A nanobody against an Actinopolyspora cysteine-rich secretory protein

The starting design is a nanobody that meets its target, a cysteine-rich secretory protein family member from Actinopolyspora, with both its CDR loops and its framework. All structures and outcomes here are computed, and real binding may differ.

Target, possibly a single domain: MAGERADQHVAADDEDGSGGDDRAERPGEPAEPDRARRMLRLTNRARARAGCPKLRLNEVLNEAARRHSAQMARRNYLGHRGTNGTDHVARAKRAGYPSVYVGENVAAGNADAARTFRQWLNSPGHRENILNCSFTELGVGYAKDADSEWTHYWTQMFGDIDAKG

Starting nanobody: QVQLQESGGGLVQPGGSLRLSCAASGLTFSPEFMSWYRQAPGKERELVATTISIGDRLQYADSVKGRFTISRDNAKNTVSLQMNSLKPEDTAVYYCNLDGAPYGLSSYYWGQGTQVTVSS

Predicted starting complex, target first:
Amino acid sequence: MAGERADQHVAADDEDGSGGDDRAERPGEPAEPDRARRMLRLTNRARARAGCPKLRLNEVLNEAARRHSAQMARRNYLGHRGTNGTDHVARAKRAGYPSVYVGENVAAGNADAARTFRQWLNSPGHRENILNCSFTELGVGYAKDADSEWTHYWTQMFGDIDAKG
Amino acid sequence: QVQLQESGGGLVQPGGSLRLSCAASGLTFSPEFMSWYRQAPGKERELVATTISIGDRLQYADSVKGRFTISRDNAKNTVSLQMNSLKPEDTAVYYCNLDGAPYGLSSYYWGQGTQVTVSS
């Protein structure tokens, strides 16, 4: 299997169909579950075309991904590691994920989930994580900090819950 | 197999300069992140600077902005850190890091580190 836990950044117009035009940080922008659901749909659509099983959202991975996006935004950087060098596997483990088989994509600059996903899908290394048929679960994180260099920070974490570590 | 070789560390007076270099061998891909971290005695390792291949972006820790410059030579798979106006607080072991998820793996590699000592 090519690429597991690697880090590594189509879209229907996925403006979520909420009837009220809501904004970020609760009103006006997609709520966190809606962002995660949108990213899941985009990811699973691509995986279906490649013949991979569908992923399901995992709240432990969502939490790890959210924390990392928040750190990237707050500390104004883009990378797979925390500012002290802690990696994505350690973050998933700290959040309670039971497998060490964890992959990660990160991106910054786009507010929109579909544009972020397209950027990852068009990048060979990021695409390898998306199309790794051994992954079973997905976590999604997003953070915004208007004072940061790129404003919008995304983390896509993948896990193989069935792998023995 | 990927190997990283750091060089350029040493002893320097405050206000001086050093240039660190990290050469990567065995790579079959271009890593998205090539970074320098540092670790002072008794402290946690911290990010110093990163090159980000998408968009040719650079990022620096606040403590080094305006003094350090990171650069990348893709033909030689080398990342360098020019360190100017060095302070005693910059004393640390500096580590090269390659990171990014090529070909579906979480791939990251660390060098052995090179000592930088800034003494008054």
């Amino acid at each position: 299997m090519a690429g597991e836990r690697a880090d590594q950044h189509v879209a229907a117009d996925d403006e979520d169909g909420s009837g009220g035009d809501d904004r970020a940080e609760r009103p006006g922008e997609p709520a966190e579950p809606d962002r995660a659901r949108r990213m899941l749909r985009l990811t699973n659509r691509a995986r279906a075309r490649a013949g991979c099983p569908k992923l399901r959202l995992n709240e432990v991975l969502n939490e790890a991904a959210r924390r990392h996006s928040a750190q990237m935004a707050r500390r104004n950087y883009l990378g797979h590691r925390g500012t002290n060098g802690t990696d994505h596997v350690a973050r998933a483990k700290r959040a309670g994920y039971p497998s060490v088989y964890v992959g990660e994509n990160v991106a910054a600059g786009n507010a929109d989930a579909a544009r972020t996903f397209r950027q990852w899908l068009n990048s060979p290394g990021h695409r390898e994580n998306i199309l790794n048929c051994s992954f079973t679960e997905l976590g999604v994180g997003y953070a915004k900090d208007a004072d940061s260099e790129w404003t919008h920070y995304w983390t896509q974490m993948f896990g193989d819950i069935d792998a023995k570590g | 197999q990927v190997q990283l070789q750091e060089s350029g560390g040493g002893l320097v007076q405050p206000g001086g300069s050093l240039r660190l270099s990290c050469a990567a061998s065995g790579l079959t891909f271009s890593p998205e992140f090539m970074s320098w971290y540092r670790q002072a005695p008794g402290k946690e390792r911290e990010l110093v600077a990163t090159t980000i291949s998408i968009g040719d972006r650079l990022q620096y820790a606040d403590s080094v902005k305006g003094r350090f410059t990171i650069s990348r030579d893709n033909a030689k798979n080398t990342v360098s850190l020019q360190m100017n106006s060095l302070k005693p607080e910059d004393t640390a072991v500096y580590y090269c890091n390659l990171d990014g998820a090529p070909y579906g793996l979480s791939s990251y590699y660390w060098g052995q580190g090179t000592q930088v000592t800034v003494s008054s």

Numbering is sequential along each chain, with no antibody scheme. In CDR1, Phe33 rests on the target's Leu78, Gly79, His80 and Val106. In CDR2, Ile52, Arg57 and Gln59 gather around target Trp150. CDR3's Asp99 forms a salt bridge with target Arg81, which Tyr108 and the framework also touch. Every mutation is in the nanobody, and each trial builds on the best so far, the working design.

1. Is the Y103R/Y108K variant a stronger binder than the start? Yes, it is predicted to be stronger, and it becomes the working design. Neither new CDR3 residue makes a steady contact, and Tyr108's contact with target Arg81 disappears. The gain may instead come from a shifted pose, in which the backbones of Ala101 and Gly104 hydrogen-bond to target His80 and His88.

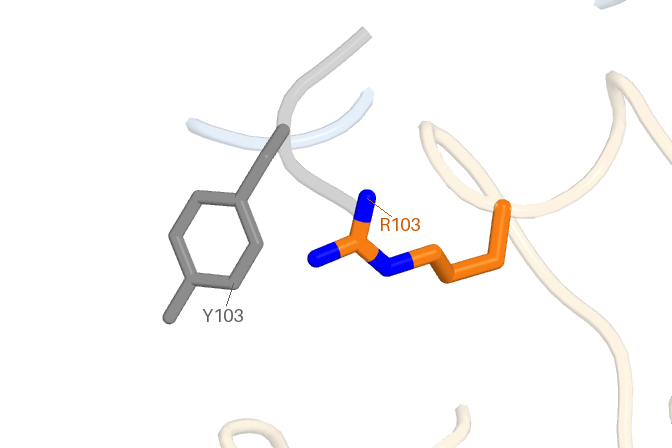
Y103R, with no target residue near enough to draw; close-ups show old side chains in gray, new ones in orange and target residues in blue. These views use one predicted model apiece and draw its polar contacts as dashes; the discussion ignores those that don't recur across predictions.

2. Would Q59E/A101L disrupt binding? Yes, severely in the prediction, which finds no reliable placement. Gln59 hydrogen-bonds to the backbone of target Asn76 and Leu78, and glutamate cannot donate such bonds. Ala101 sits against target His126, where leucine may be too large. Either could be responsible.

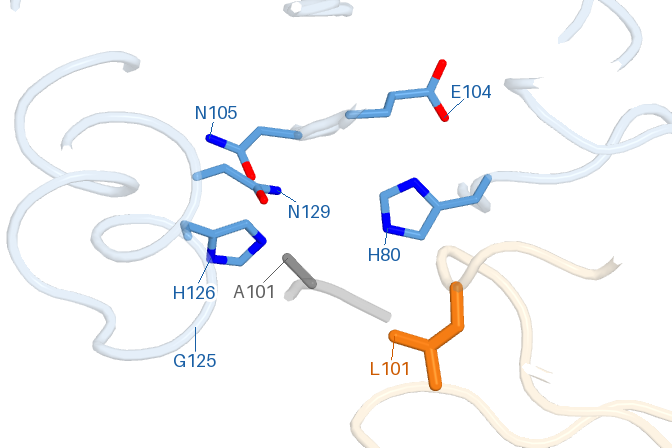
A101L among target His80, Glu104 and His126.

3. Does A101E/S106L leave binding better or worse? Far worse, by prediction, with no dependable pose. Ser106 only grazes the target, so its contacts explain little. Ala101 has again grown, which suggests, without proving, that space near target His80 and His126 is tight.

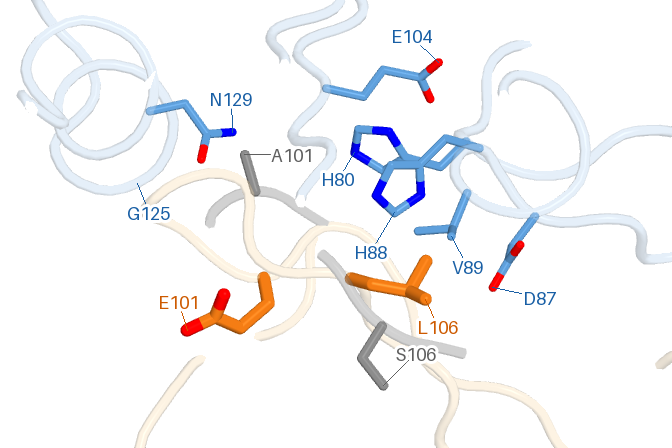
A101E/S106L near target His80, His88 and Glu104.

4. Does G55I/K108E bind more strongly than the working design? Yes, the model expects so, and both mutations carry forward. Where Gly55 had no steady contact, isoleucine lays a hydrophobic side chain against target Ala108 and Trp150. Glu108 forms a salt bridge with target Arg81, which lysine's like charge could not. The pose shifts, giving up contacts with target Tyr77 and bringing Ile54 against target Gln119 and Trp120.

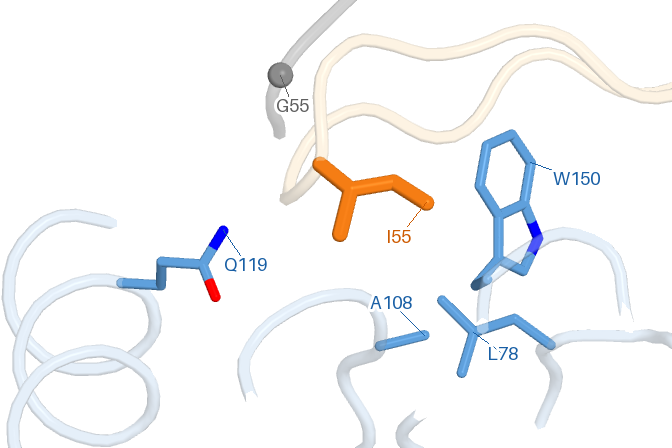
G55I beside target Leu78, Ala108 and Trp150.

5. Would G100Q/E108Q disrupt binding? No, predicted binding looks about equal, and the working design stays. Gln108 replaces the salt bridge to target Arg81 with a hydrogen bond, so a neutral polar partner may suffice. Gln100 loses glycine's backbone bond to target His80, while the shifted pose adds contacts from Phe29 that may compensate.

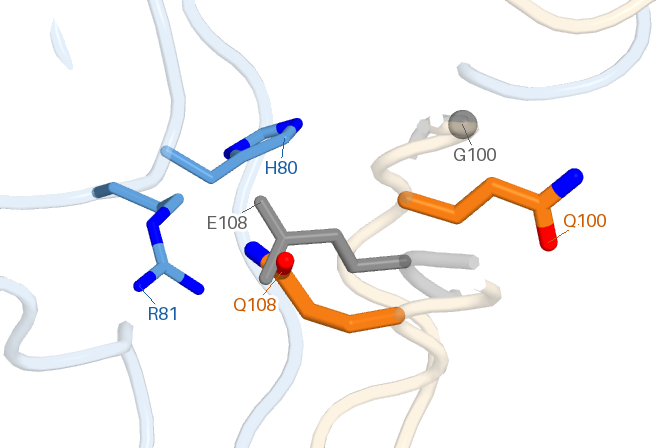
G100Q/E108Q with target His80 and Arg81.

6. Is binding better or worse with F33W/G100T? It is computed to be far worse. Trp33 keeps phenylalanine's contacts, reaches target His126 and hydrogen-bonds to the backbone of target Leu78. Thr100 loses the bond to target His80, but so did Gln100 without an overall penalty. The contacts do not explain this drop.

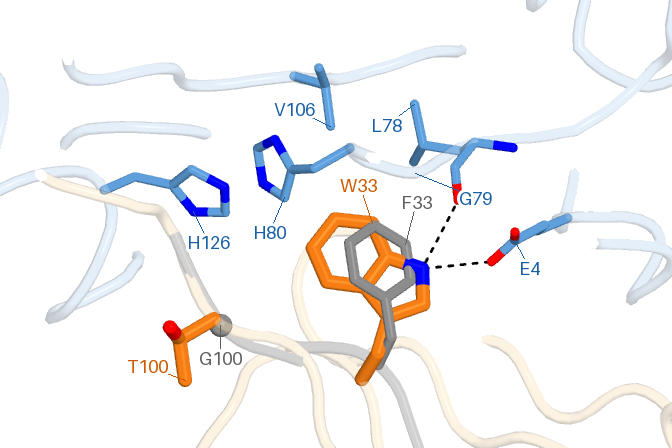
F33W/G100T near target Leu78, His80 and His126.

7. Is R57L/G104L a stronger binder? No, it is predicted to be much weaker, with no settled pose. Arg57 lies against target Trp150, and Gly104 bonds backbone to backbone with target Val102. Glycine permits close approaches and turns that leucine may obstruct, though the two mutations cannot be separated.

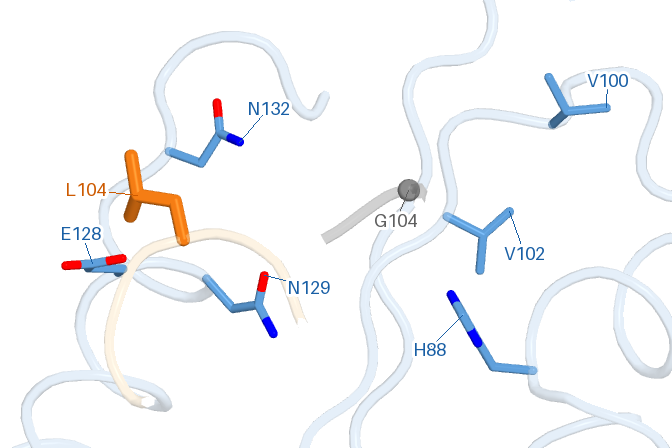
G104L near target His88, Val102 and Asn129.

8. Would P102V/L105F disrupt binding? Yes, modelled binding weakens. Pro102 nestles against target His80, His88 and Glu104, with backbone hydrogen bonds to target Glu104 and Asn129. Valine keeps only glancing contact, and Gly104 loses its bond to target Val102. Phe105 reaches target Tyr101, apparently too little to compensate. Proline's rigid ring probably helps shape this loop.

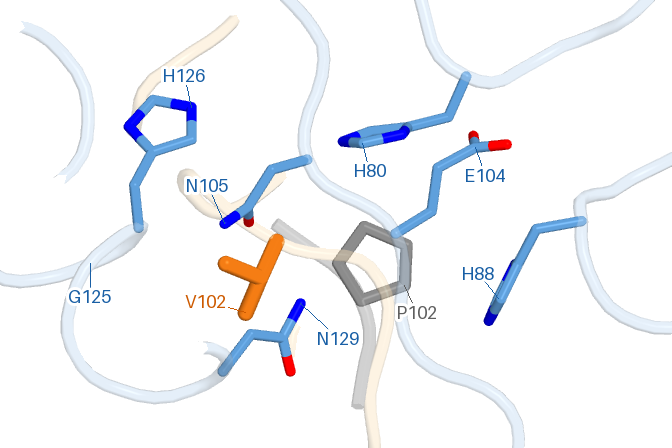
P102V among target His80, His88, Glu104 and Asn129.

9. Does the nanobody hold its target better or worse with I52D/I54L? Far worse in the model, which cannot place it convincingly. Ile52 touches target Leu78, a hydrophobic neighbor poorly suited to aspartate's charge. Leucine at 54 stays hydrophobic but changes the shape facing target Gln119, Trp120 and His126, and may also contribute.

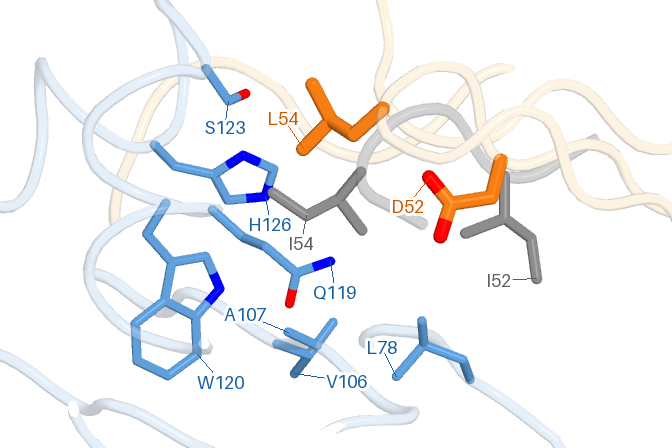
I52D/I54L near target Leu78, Gln119 and Trp120.

10. Does F33H/R57E bind more strongly? No, expected binding is far weaker, and the pose is uncertain. Histidine offers a smaller, more polar ring to the target's Leu78–His80 stretch. Glutamate reverses the charge beside target Trp150, whose neighbor Glu149 might repel it.

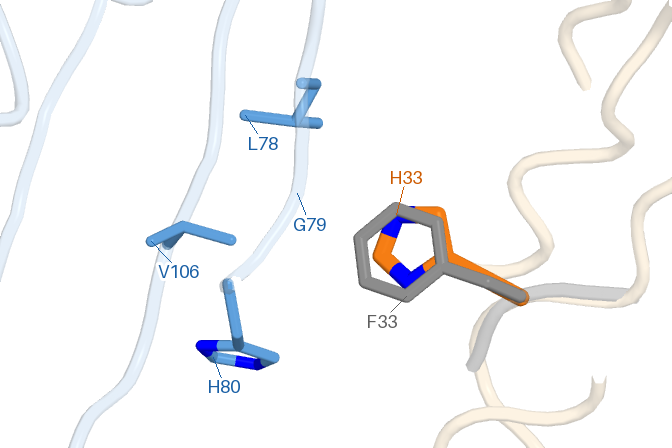
F33H with target Leu78, Gly79, His80 and Val106.

11. Would R57F/R103S/G104L disrupt binding? Yes, the predicted loss is large, and no reliable pose emerges. In the working design, Arg103 now forms a salt bridge with target Glu128, which serine cannot supply. Leucine again replaces Gly104, and the contact between position 57 and target Trp150 is altered too, so no single cause stands out.

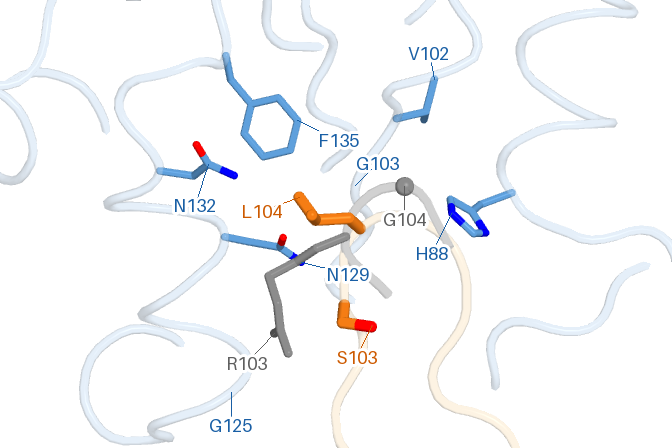
R103S/G104L near target Val102, Asn129 and Phe135.

12. Does I55G/R103Y/G104R leave binding better or worse? Far worse, as computed. Gly55 gives up the contacts with target Ala108 and Trp150. Tyr103 touches target Val102 and Gly103 but cannot form the salt bridge, and Arg104 loses glycine's backbone bond. The pose shifts, with hydrophobic, charged and backbone contacts lost together.

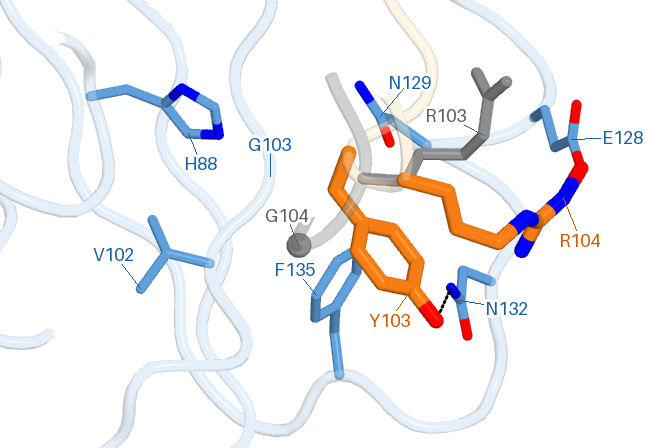
R103Y/G104R near target Val102, Glu128 and Asn132.

13. Is G100Y/R103N a stronger binder? No, it is predicted to be weaker. Asn103 trades the salt bridge with target Glu128 for a hydrogen bond to target Asn132 and contact with target Phe135. Tyr100 only brushes target His80, and Pro102 loses its hold on target His80 and His88. Gly104 is retained, which may be why the drop is milder than with the other replacements of Arg103.

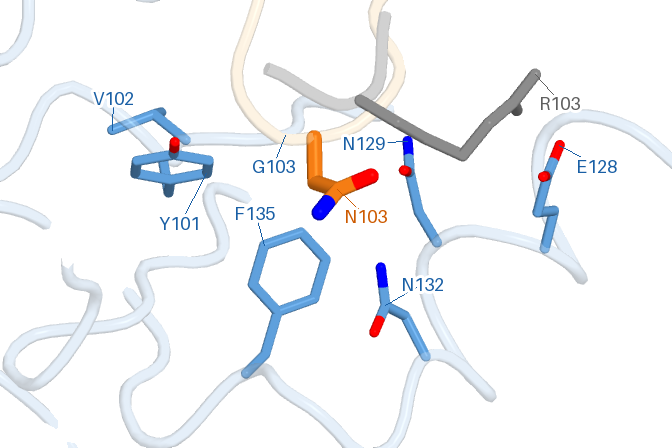
R103N near target Glu128, Asn132 and Phe135.

14. Would R57N/L58T/D99G disrupt binding? No, it enhances predicted binding, and this becomes the working design. Asn57 touches target Trp150 more lightly than arginine did, and Thr58 remains peripheral. Asp99, by now only grazing target His80, gives way to a glycine with no steady contact. Gly100's backbone bond is lost as well, so the contacts do not account for the gain.

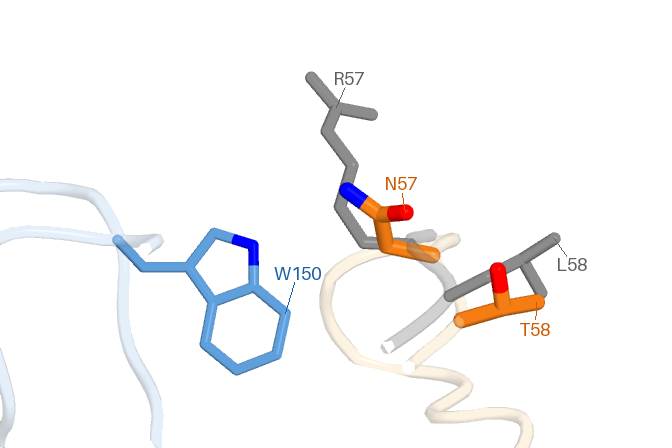
R57N/L58T beside target Trp150.

15. Is binding better or worse with F33L/T58R? The prediction is far worse, with no trustworthy pose. Leucine removes the flat ring lying on target Leu78, Gly79 and His80, while arginine adds bulk and charge at a position that only skims target Glu149 and Trp150. Losing the ring seems the likelier cause, though it is not tested alone.

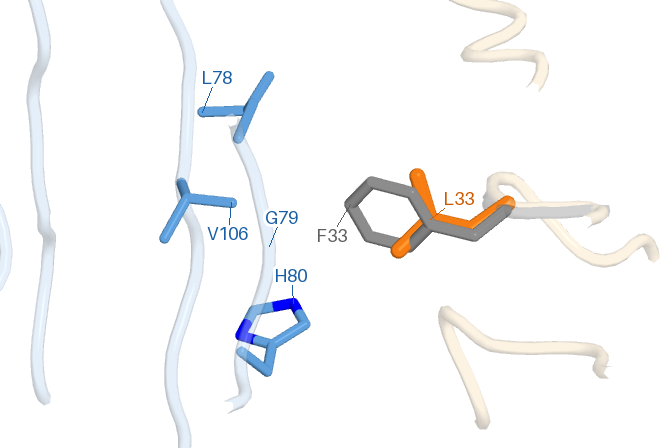
F33L with target Leu78, Gly79, His80 and Val106.

The best design overall comes from trial 14 and carries G55I/R57N/L58T/D99G/Y103R/Y108E. It is predicted to bind far better than the start, with a confidently modelled interface.

Final nanobody: QVQLQESGGGLVQPGGSLRLSCAASGLTFSPEFMSWYRQAPGKERELVATTISIIDNTQYADSVKGRFTISRDNAKNTVSLQMNSLKPEDTAVYYCNLGGAPRGLSSEYWGQGTQVTVSS

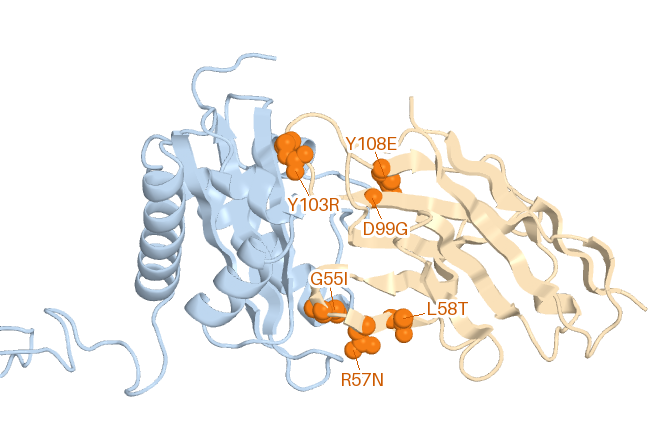
The final complex, with the target pale blue, the nanobody pale orange and side chains that differ from the start as orange spheres.

What does this target want? The predictions favor phenylalanine at nanobody position 33 against target Leu78–His80, and isoleucines at 52, 54 and 55 across target Leu78, Trp120 and Trp150. Gln59 supplies hydrogen bonds to target Asn76 and Glu149. In CDR3, they favor a small Ala101, a rigid Pro102 and Gly104, keeping the backbone close to target Val102 and Glu104. Arginine at 103 complements target Glu128, and glutamate, or perhaps glutamine, at 108 suits target Arg81.

The predictions argue against replacing Phe33, putting charge at 52, enlarging 101 or 104, and removing Pro102 or Arg103. Because mutations always come in groups, each of these preferences remains an inference.